# Side-chain swaps in a minibinder against a Marinimicrobia nucleotidyltransferase

The target, a nucleotidyltransferase family protein from a Marinimicrobia bacterium: MKIAGLILAAGGSSRMGDENKLMIPFQGKPMLNHVVNASLNSNLTQTFVVVGHQSSEIKNLIQSDNIQCLENEQWEMGMASSIVAGISQLKQFDGFLILLGDMPLVTPELINEIIVHGSADKIVIPIKDGLHGNPVFFGSKFRDELLTLYGDSGAKKVIQDNLSSMIKIEIQSNIIFKDYDTKESLESVAGVA

The starting binder, 63 residues long: VDLENLTKKEFRKIMDKRQRAIRKKAKKAKTEEEKEKVSKMVIQFRKFLNDYWEVQKLKKAQQ

In silico complex, binder last:
Amino acid sequence: MKIAGLILAAGGSSRMGDENKLMIPFQGKPMLNHVVNASLNSNLTQTFVVVGHQSSEIKNLIQSDNIQCLENEQWEMGMASSIVAGISQLKQFDGFLILLGDMPLVTPELINEIIVHGSADKIVIPIKDGLHGNPVFFGSKFRDELLTLYGDSGAKKVIQDNLSSMIKIEIQSNIIFKDYDTKESLESVAGVA
Amino acid sequence: VDLENLTKKEFRKIMDKRQRAIRKKAKKAKTEEEKEKVSKMVIQFRKFLNDYWEVQKLKKAQQ
């Protein structure tokens, strides 16, 4: 089974001023590189990074023969445009794991635990205490529905419209919820060595 | 559809209806003809969305 890792890294960083938060050091390496490395060290078939805002700078951070960058020229339209841009360029996969570039605590082990349950007709979601986390696996059956996402909504609509195809994986850690999308959250971890 | 006078609420209602139609067709599509019909519906959906977005950008630029 061929599973694409699709890392969303196209958005602007307006809440972080003019700097792209994905390039800011997190525990000694750029935040994005943690997510990329987790994907590369997993059982995912191939790693793709969706770029848009400051795409040249992002591409320079993550140069590797094992990574392919996908352009989202419409990144200003919101996160859904990045999912669509990625999915539309991927045609030969049995499933997609959608990863957020600002969740640096995601591990190869978590990725593998999710995708082992994946199939072309399933959605696999990590949960803790009844709450849905990330990353989320979507089988290729859901490709056309993912292509109808728009605005600031993520893939939640597709999940809610397809509950009968959902597999929930209980995760014992909060890493599935931990993103760093504000200056305040980044400052709280900067003092941790 | 008249994009210049379409409200945000009306736009969302049209988009929700088209999403449901695409989902219903996608779930039933088994032949290559049926899958191609769904793909054409998705293309038309994306075009309508992009056209609406462009109209909204022009309105903001004129304020």
């Amino acid at each position: 089974m061929k599973i694409a890792g699709l890392i969303l890294a196209a958005g602007g960083s307006s809440r972080m001023g003019d700097e792209n938060k994905l390039m800011i050091p997190f525990q000694g390496k750029p935040m994005l590189n943690h997510v990329v490395n987790a994907s590369l060290n997993s059982n995912l078939t191939q790693t793709f990074v969706v770029v848009g805002h400051q795409s040249s700078e992002i591409k320079n951070l993550i140069q590797s023969d094992n990574i392919q960058c996908l352009e989202n020229e419409q990144w200003e339209m919101g996160m859904a445009s990045s999912i669509v841009a990625g999915i539309s360029q991927l045609k030969q996969f049995d499933g997609f794991l959608i990863l957020l570039g600002d969740m640096p605590l995601v591990t190869p082990e978590l990725i593998n635990e999710i995708i082992v349950h994946g199939s072309a007709d399933k959605i696999v979601i990590p949960i803790k205490d009844g709450l849905h986390g990330n990353p989320v696996f979507f089988g290729s059956k859901f490709r056309d529905e993912l292509l109808t996402l728009y605005g600031d909504s993520g893939a939640k609509k597709v999940i809610q419209d397809n509950l009968s195809s959902m597999i929930k994986i209980e995760i014992q850690s909060n890493i599935i919820f931990k993103d760093y999308d504000t200056k305040e959250s980044l400052e709280s971890v900067a003092g941790v060595a | 559809v008249d994009l210049e006078n379409l409200t945000k609420k009306e736009f969302r209602k049209i988009m929700d209806k088209r999403q449901r139609a695409i989902r219903k067709k996608a779930k039933k599509a088994k032949t290559e003809e049926e899958k191609e019909k769904v793909s054409k519906m998705v293309i038309q959906f994306r075009k309508f969305l992009n056209d609406y977005w462009e109209v909204q950008k022009l309105k903001k630029a004129q304020q």

The target site includes a helical stretch from Asp144 to Thr148, which runs into a loop at Leu149 and Tyr150. Binder helix 1 crosses this segment and reaches target Asp161 and Asn162, while helix 2 also meets target Gln74, Glu76, Met77 and Val84. All structures and outcomes here are computed, not measured. Each step modifies the running best, initially the starting binder, and is compared with it.

## 1. R46K and L49V

Binder Arg46 rests on target Val84 and hydrogen-bonds to the backbone of Leu147 and Leu149; binder Leu49 touches target Met77 and Tyr150. Together the swaps are expected to reduce affinity greatly. No reliable binding pose emerges. Lysine may reproduce arginine's bonding geometry poorly, or valine may be too short.

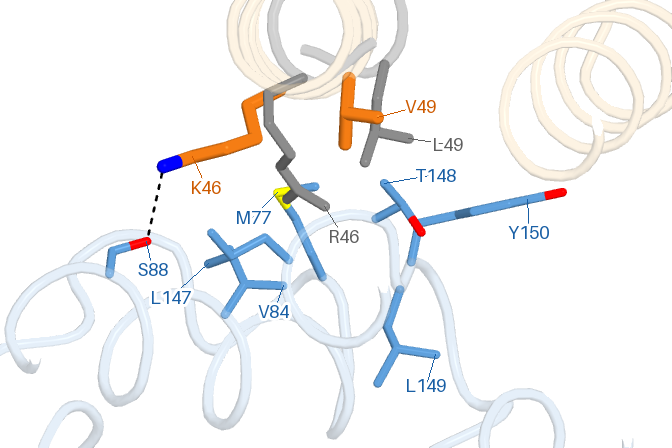
R46K and L49V, with old side chains gray and new ones orange, beside target residues in blue, including Met77, Val84, Leu147 and Tyr150. Each close-up shows one of several predicted models, with close polar atoms joined by dashes; the text counts only contacts that most of the models share.

## 2. Q19F

Binder Gln19 hydrogen-bonds to the backbone of target Thr148. A large reduction in affinity is expected from this swap. The binder can no longer be placed with confidence, plausibly because phenylalanine adds bulk and cannot make that bond.

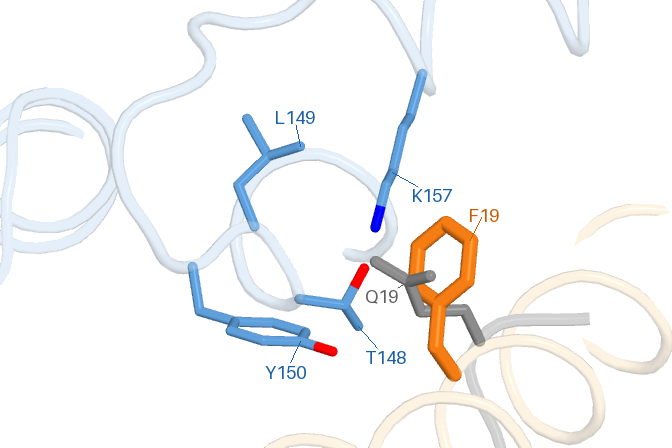
Q19F beside target Thr148, Leu149, Tyr150 and Lys157.

## 3. R46A and N50P

Binder Arg46 bonds to the target backbone, and binder Asn50 to target Gln74. The pair is expected to reduce affinity sharply, and the pose becomes uncertain. Alanine has no side-chain donor and proline tends to disrupt helices, so either could be responsible.

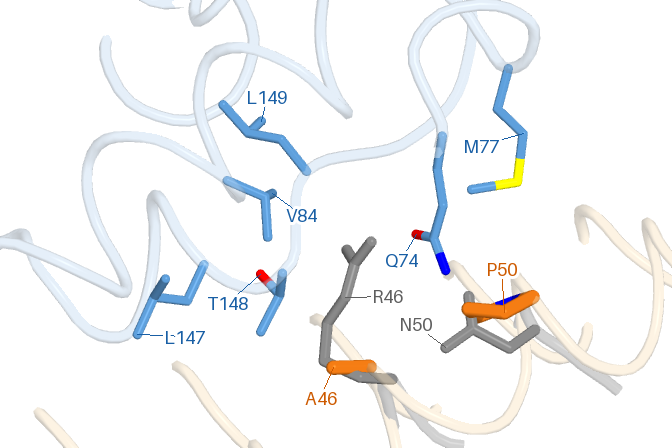
R46A and N50P with target Gln74, Val84, Leu147 and Leu149.

## 4. F11E and M15Q

Binder Phe11 and Met15 both lie against target Tyr150. Replacing them is expected to reduce affinity. Gln15 keeps the contact, but Glu11 finds no lasting partner. Binder Arg12 and Asp16 engage the tyrosine, while bonds to target Asp161 and Asn162 disappear. Polar replacements may cover the aromatic ring less well.

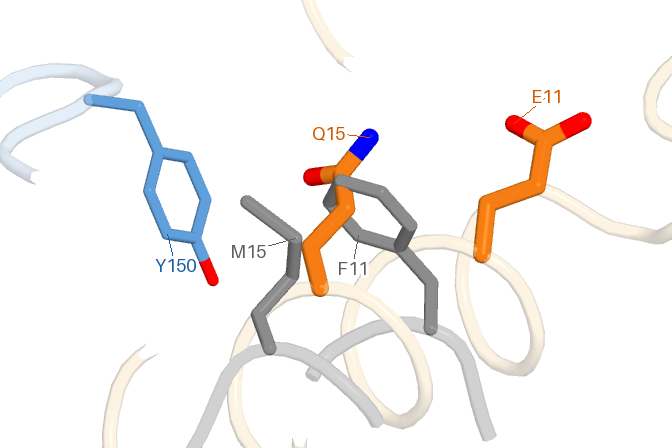
F11E and M15Q with target Tyr150.

## 5. R46P

Binder Arg46, the partner of target Val84, Leu147 and Leu149, now changes alone. The expected effect is a steep reduction in affinity. Pro46 makes no persistent contact with the target. Losing the bonds to the target backbone probably matters, although proline may also distort helix 2.

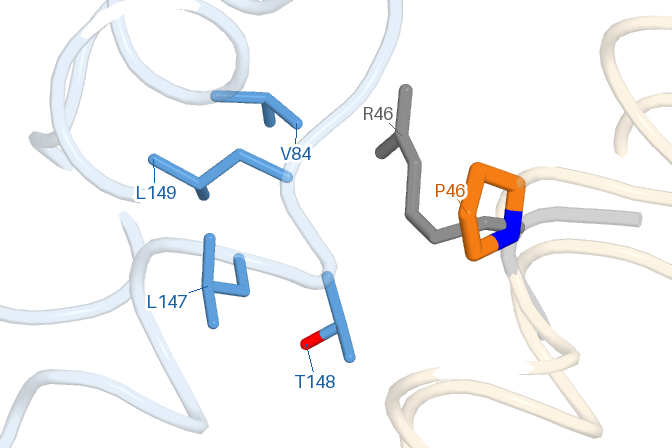
R46P beside target Val84, Leu147, Thr148 and Leu149.

## 6. R23K and L49I

Binder Arg23 touches target Glu145 and Asp161, bonding to the latter's backbone; binder Leu49 sits against target Met77 and Tyr150. These swaps are expected to reduce affinity. Lys23 forms a salt bridge with Asp161 but lies near the target's positive Lys157, and Ile49 only grazes its partners. Repulsion, looser packing or both may outweigh the bridge.

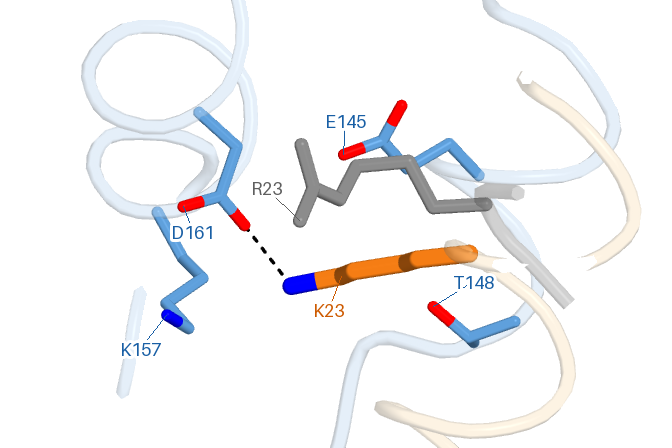
R23K among target Glu145, Thr148, Lys157 and Asp161.

## 7. I22M and R23Y

Binder Ile22 rests on target Thr148, and binder Arg23 on target Glu145 and Asp161. Affinity is expected to be much reduced. Yet Met22 retains its contact, and Tyr23 touches target Glu145, Lys157 and Asp161 while bonding to Thr148. The contacts do not readily explain the drop, though losing a positive charge near acidic residues may contribute.

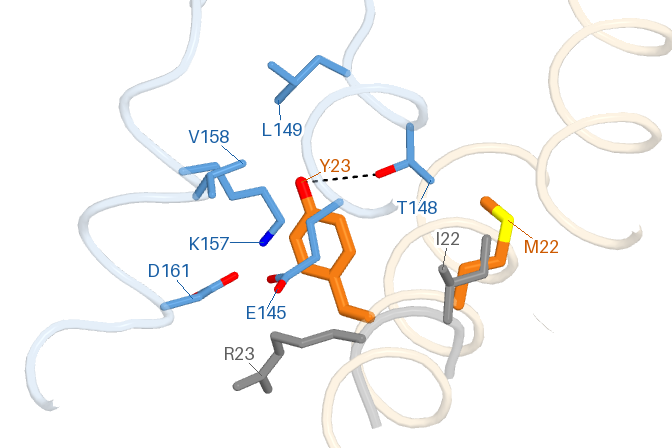
I22M and R23Y with target Glu145, Thr148, Lys157 and Asp161.

## 8. V38I

Binder Val38 leans on target Asp144. The swap is expected to leave affinity about the same and is not kept. Ile38 makes the same contact, suggesting that the extra carbon adds little. Bonds to target Asp161 and Asn162 lapse without evident cost.

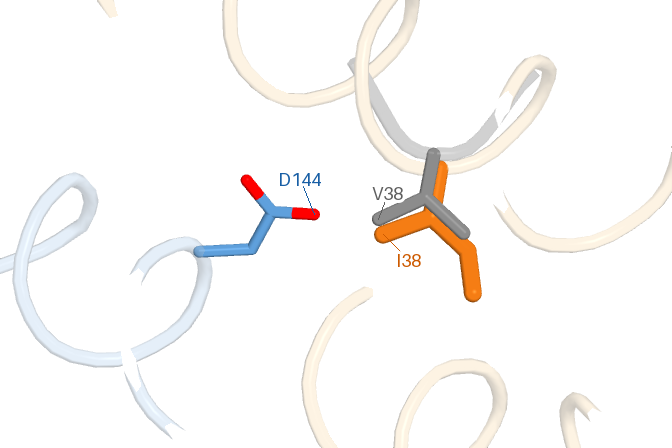
V38I beside target Asp144.

## 9. F11Y and R46Y

Binder Phe11 touches target Tyr150, while binder Arg46 bonds to the target backbone. Tyrosine at both positions is expected to reduce affinity severely. No dependable pose is found. A rigid ring at position 46 may fit poorly against that backbone, but its effect cannot be separated from that of F11Y.

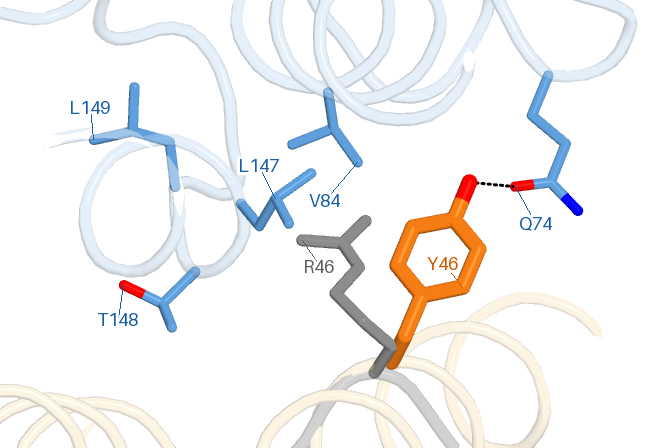
R46Y with target Gln74, Val84, Leu147 and Leu149.

## 10. N50I

Binder Asn50 hydrogen-bonds to target Gln74. Isoleucine here is expected to enhance affinity, and this design becomes the running best. Ile50 only brushes Gln74. Elsewhere, binder Lys57 forms a salt bridge with target Glu76, and binder Gln19 and Phe45 meet target Tyr150 as Phe11 leaves it. The gain may be indirect, through a steadier or reseated helix 2.

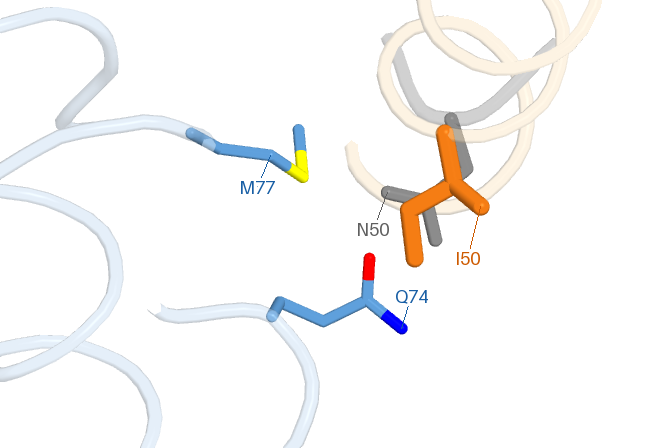
N50I beside target Gln74 and Met77.

## 11. R12D and I22W

Binder Arg12 lightly touches target Tyr150, and binder Ile22 sits on target Thr148. The combination is expected to reduce affinity greatly. Asp12 stays peripheral, while Trp22 spreads over target Asp144, Glu145 and Thr148. Binder Arg23, Val38 and Phe45 lose contacts, so the large ring may displace its neighbours; the charge reversal could also contribute.

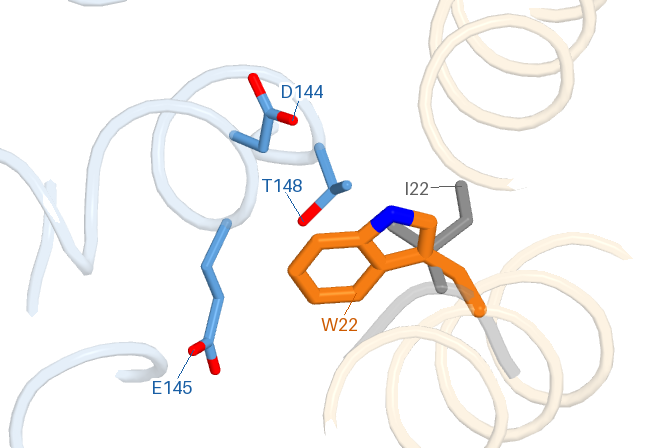
I22W with target Asp144, Glu145 and Thr148.

## 12. V42I and R46Q

Binder Val42 contacts target Asp144 and Leu147, a helical turn from binder Arg46 and its bonds to the target backbone. Enhanced affinity is expected, and both swaps are carried forward with N50I. Ile42 keeps valine's partners. Gln46 still touches target Val84 and bonds to Leu147, though not Leu149, and binder Ile50 settles onto target Gln74 and Met77. Glutamine's flat amide may preserve arginine's donor role while isoleucine fills more space, but neither swap is tested alone.

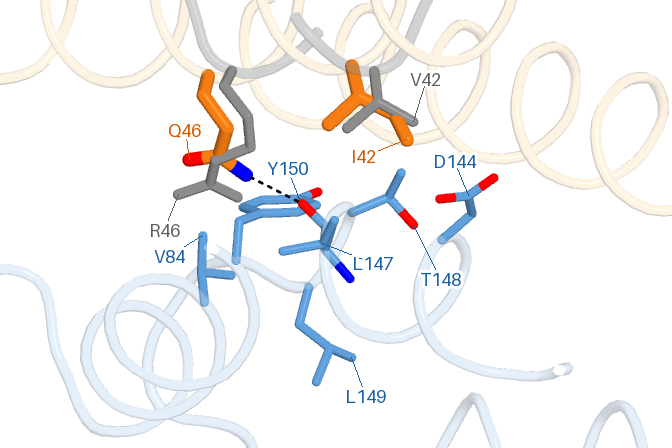
V42I and R46Q with target Val84, Asp144, Leu147 and Leu149.

## 13. A26I and K35Q

Binder Ala26 touches target Asp144, whereas binder Lys35 has no regular partner. These swaps are expected to enhance affinity, and both join the running best. Ile26 extends over target Asp144 and Glu145 as binder Arg23 leaves the latter, and binder Gln46 gains a bond to the backbone of target Leu149. Gln35 remains unengaged, making added packing the likelier, though unproven, cause.

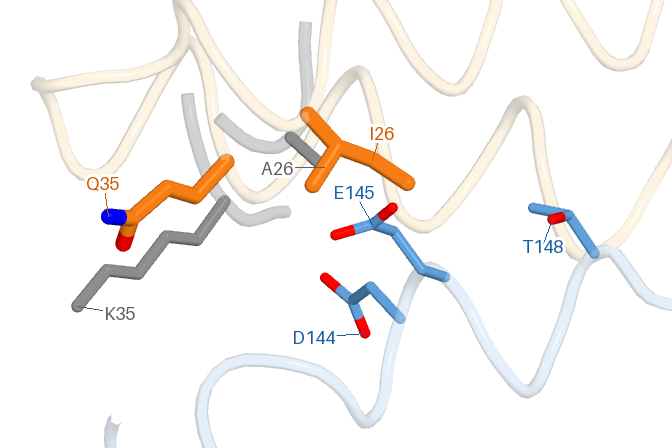
A26I and K35Q with target Asp144, Glu145 and Thr148.

## 14. S39D and W53H

Binder Ser39 makes no lasting contact, and binder Trp53 covers target Glu76 and Met77. Expected affinity is essentially unchanged, so the running best stands. Asp39 approaches the like-charged target Asp144, and His53 retains only Met77. A new hydrogen bond from binder Gln35 to Asp144 may offset these apparent costs.

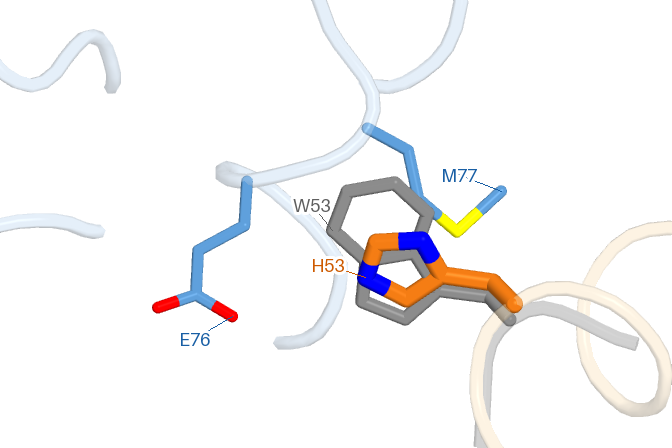
W53H beside target Glu76 and Met77.

## 15. R12L and I42K

Binder Arg12 now makes a backbone hydrogen bond with target Tyr150, and binder Ile42 lies against target Asp144 and Leu147. The swaps are expected to reduce affinity strongly and are discarded. Leu12 scarcely reaches Tyr150, while Lys42 forms a salt bridge with Asp144 but leaves Leu147. Binder Asp16 and Gln46 lose their bonds to target Tyr150 and Leu149, respectively. The new charge pair probably cannot repay the lost packing and bonding.

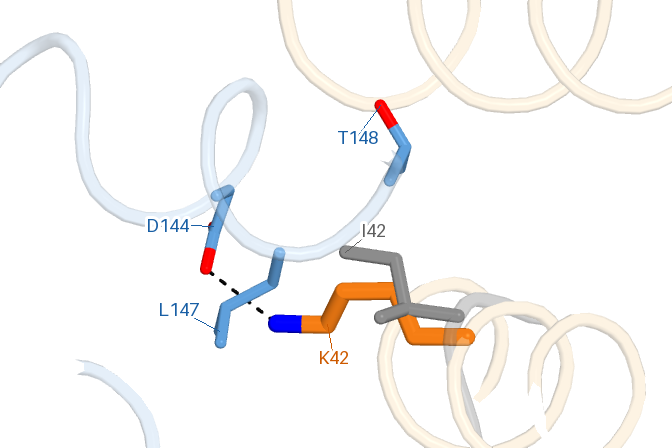
I42K with target Asp144, Leu147 and Thr148.

## The resulting design and what the target favors

The best design comes from step 13. It carries A26I, K35Q, V42I, R46Q and N50I, which together are expected to enhance affinity greatly over the start, and its interface is predicted with confidence.

Its sequence: VDLENLTKKEFRKIMDKRQRAIRKKIKKAKTEEEQEKVSKMIIQFQKFLIDYWEVQKLKKAQQ

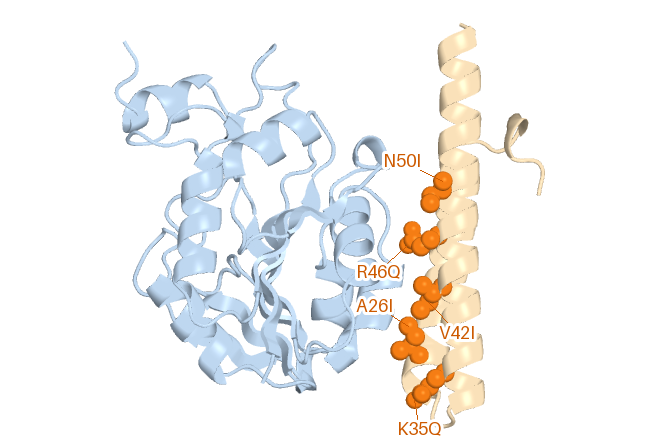
The final complex, with the target pale blue, the binder pale orange and the changed side chains as orange spheres.

The predictions favor hydrogen-bond donors facing the target backbone from Leu147 to Leu149, supplied by glutamines at binder positions 19 and 46. Around them they favor moderately sized nonpolar side chains: isoleucine at binder positions 22, 26, 42 and 50, with Met15 and Leu49 against target Tyr150. At the edges, binder Arg23 and Lys57 pair with target Asp161 and Glu76, while binder positions 38, 39 and 53 appear more tolerant.

The predictions most clearly disfavor phenylalanine at binder position 19 and proline at 46. Paired swaps also caution against lysine, alanine or tyrosine at 46, tryptophan at 22, replacing Arg23, and trading nonpolar packing at 42 for a salt bridge.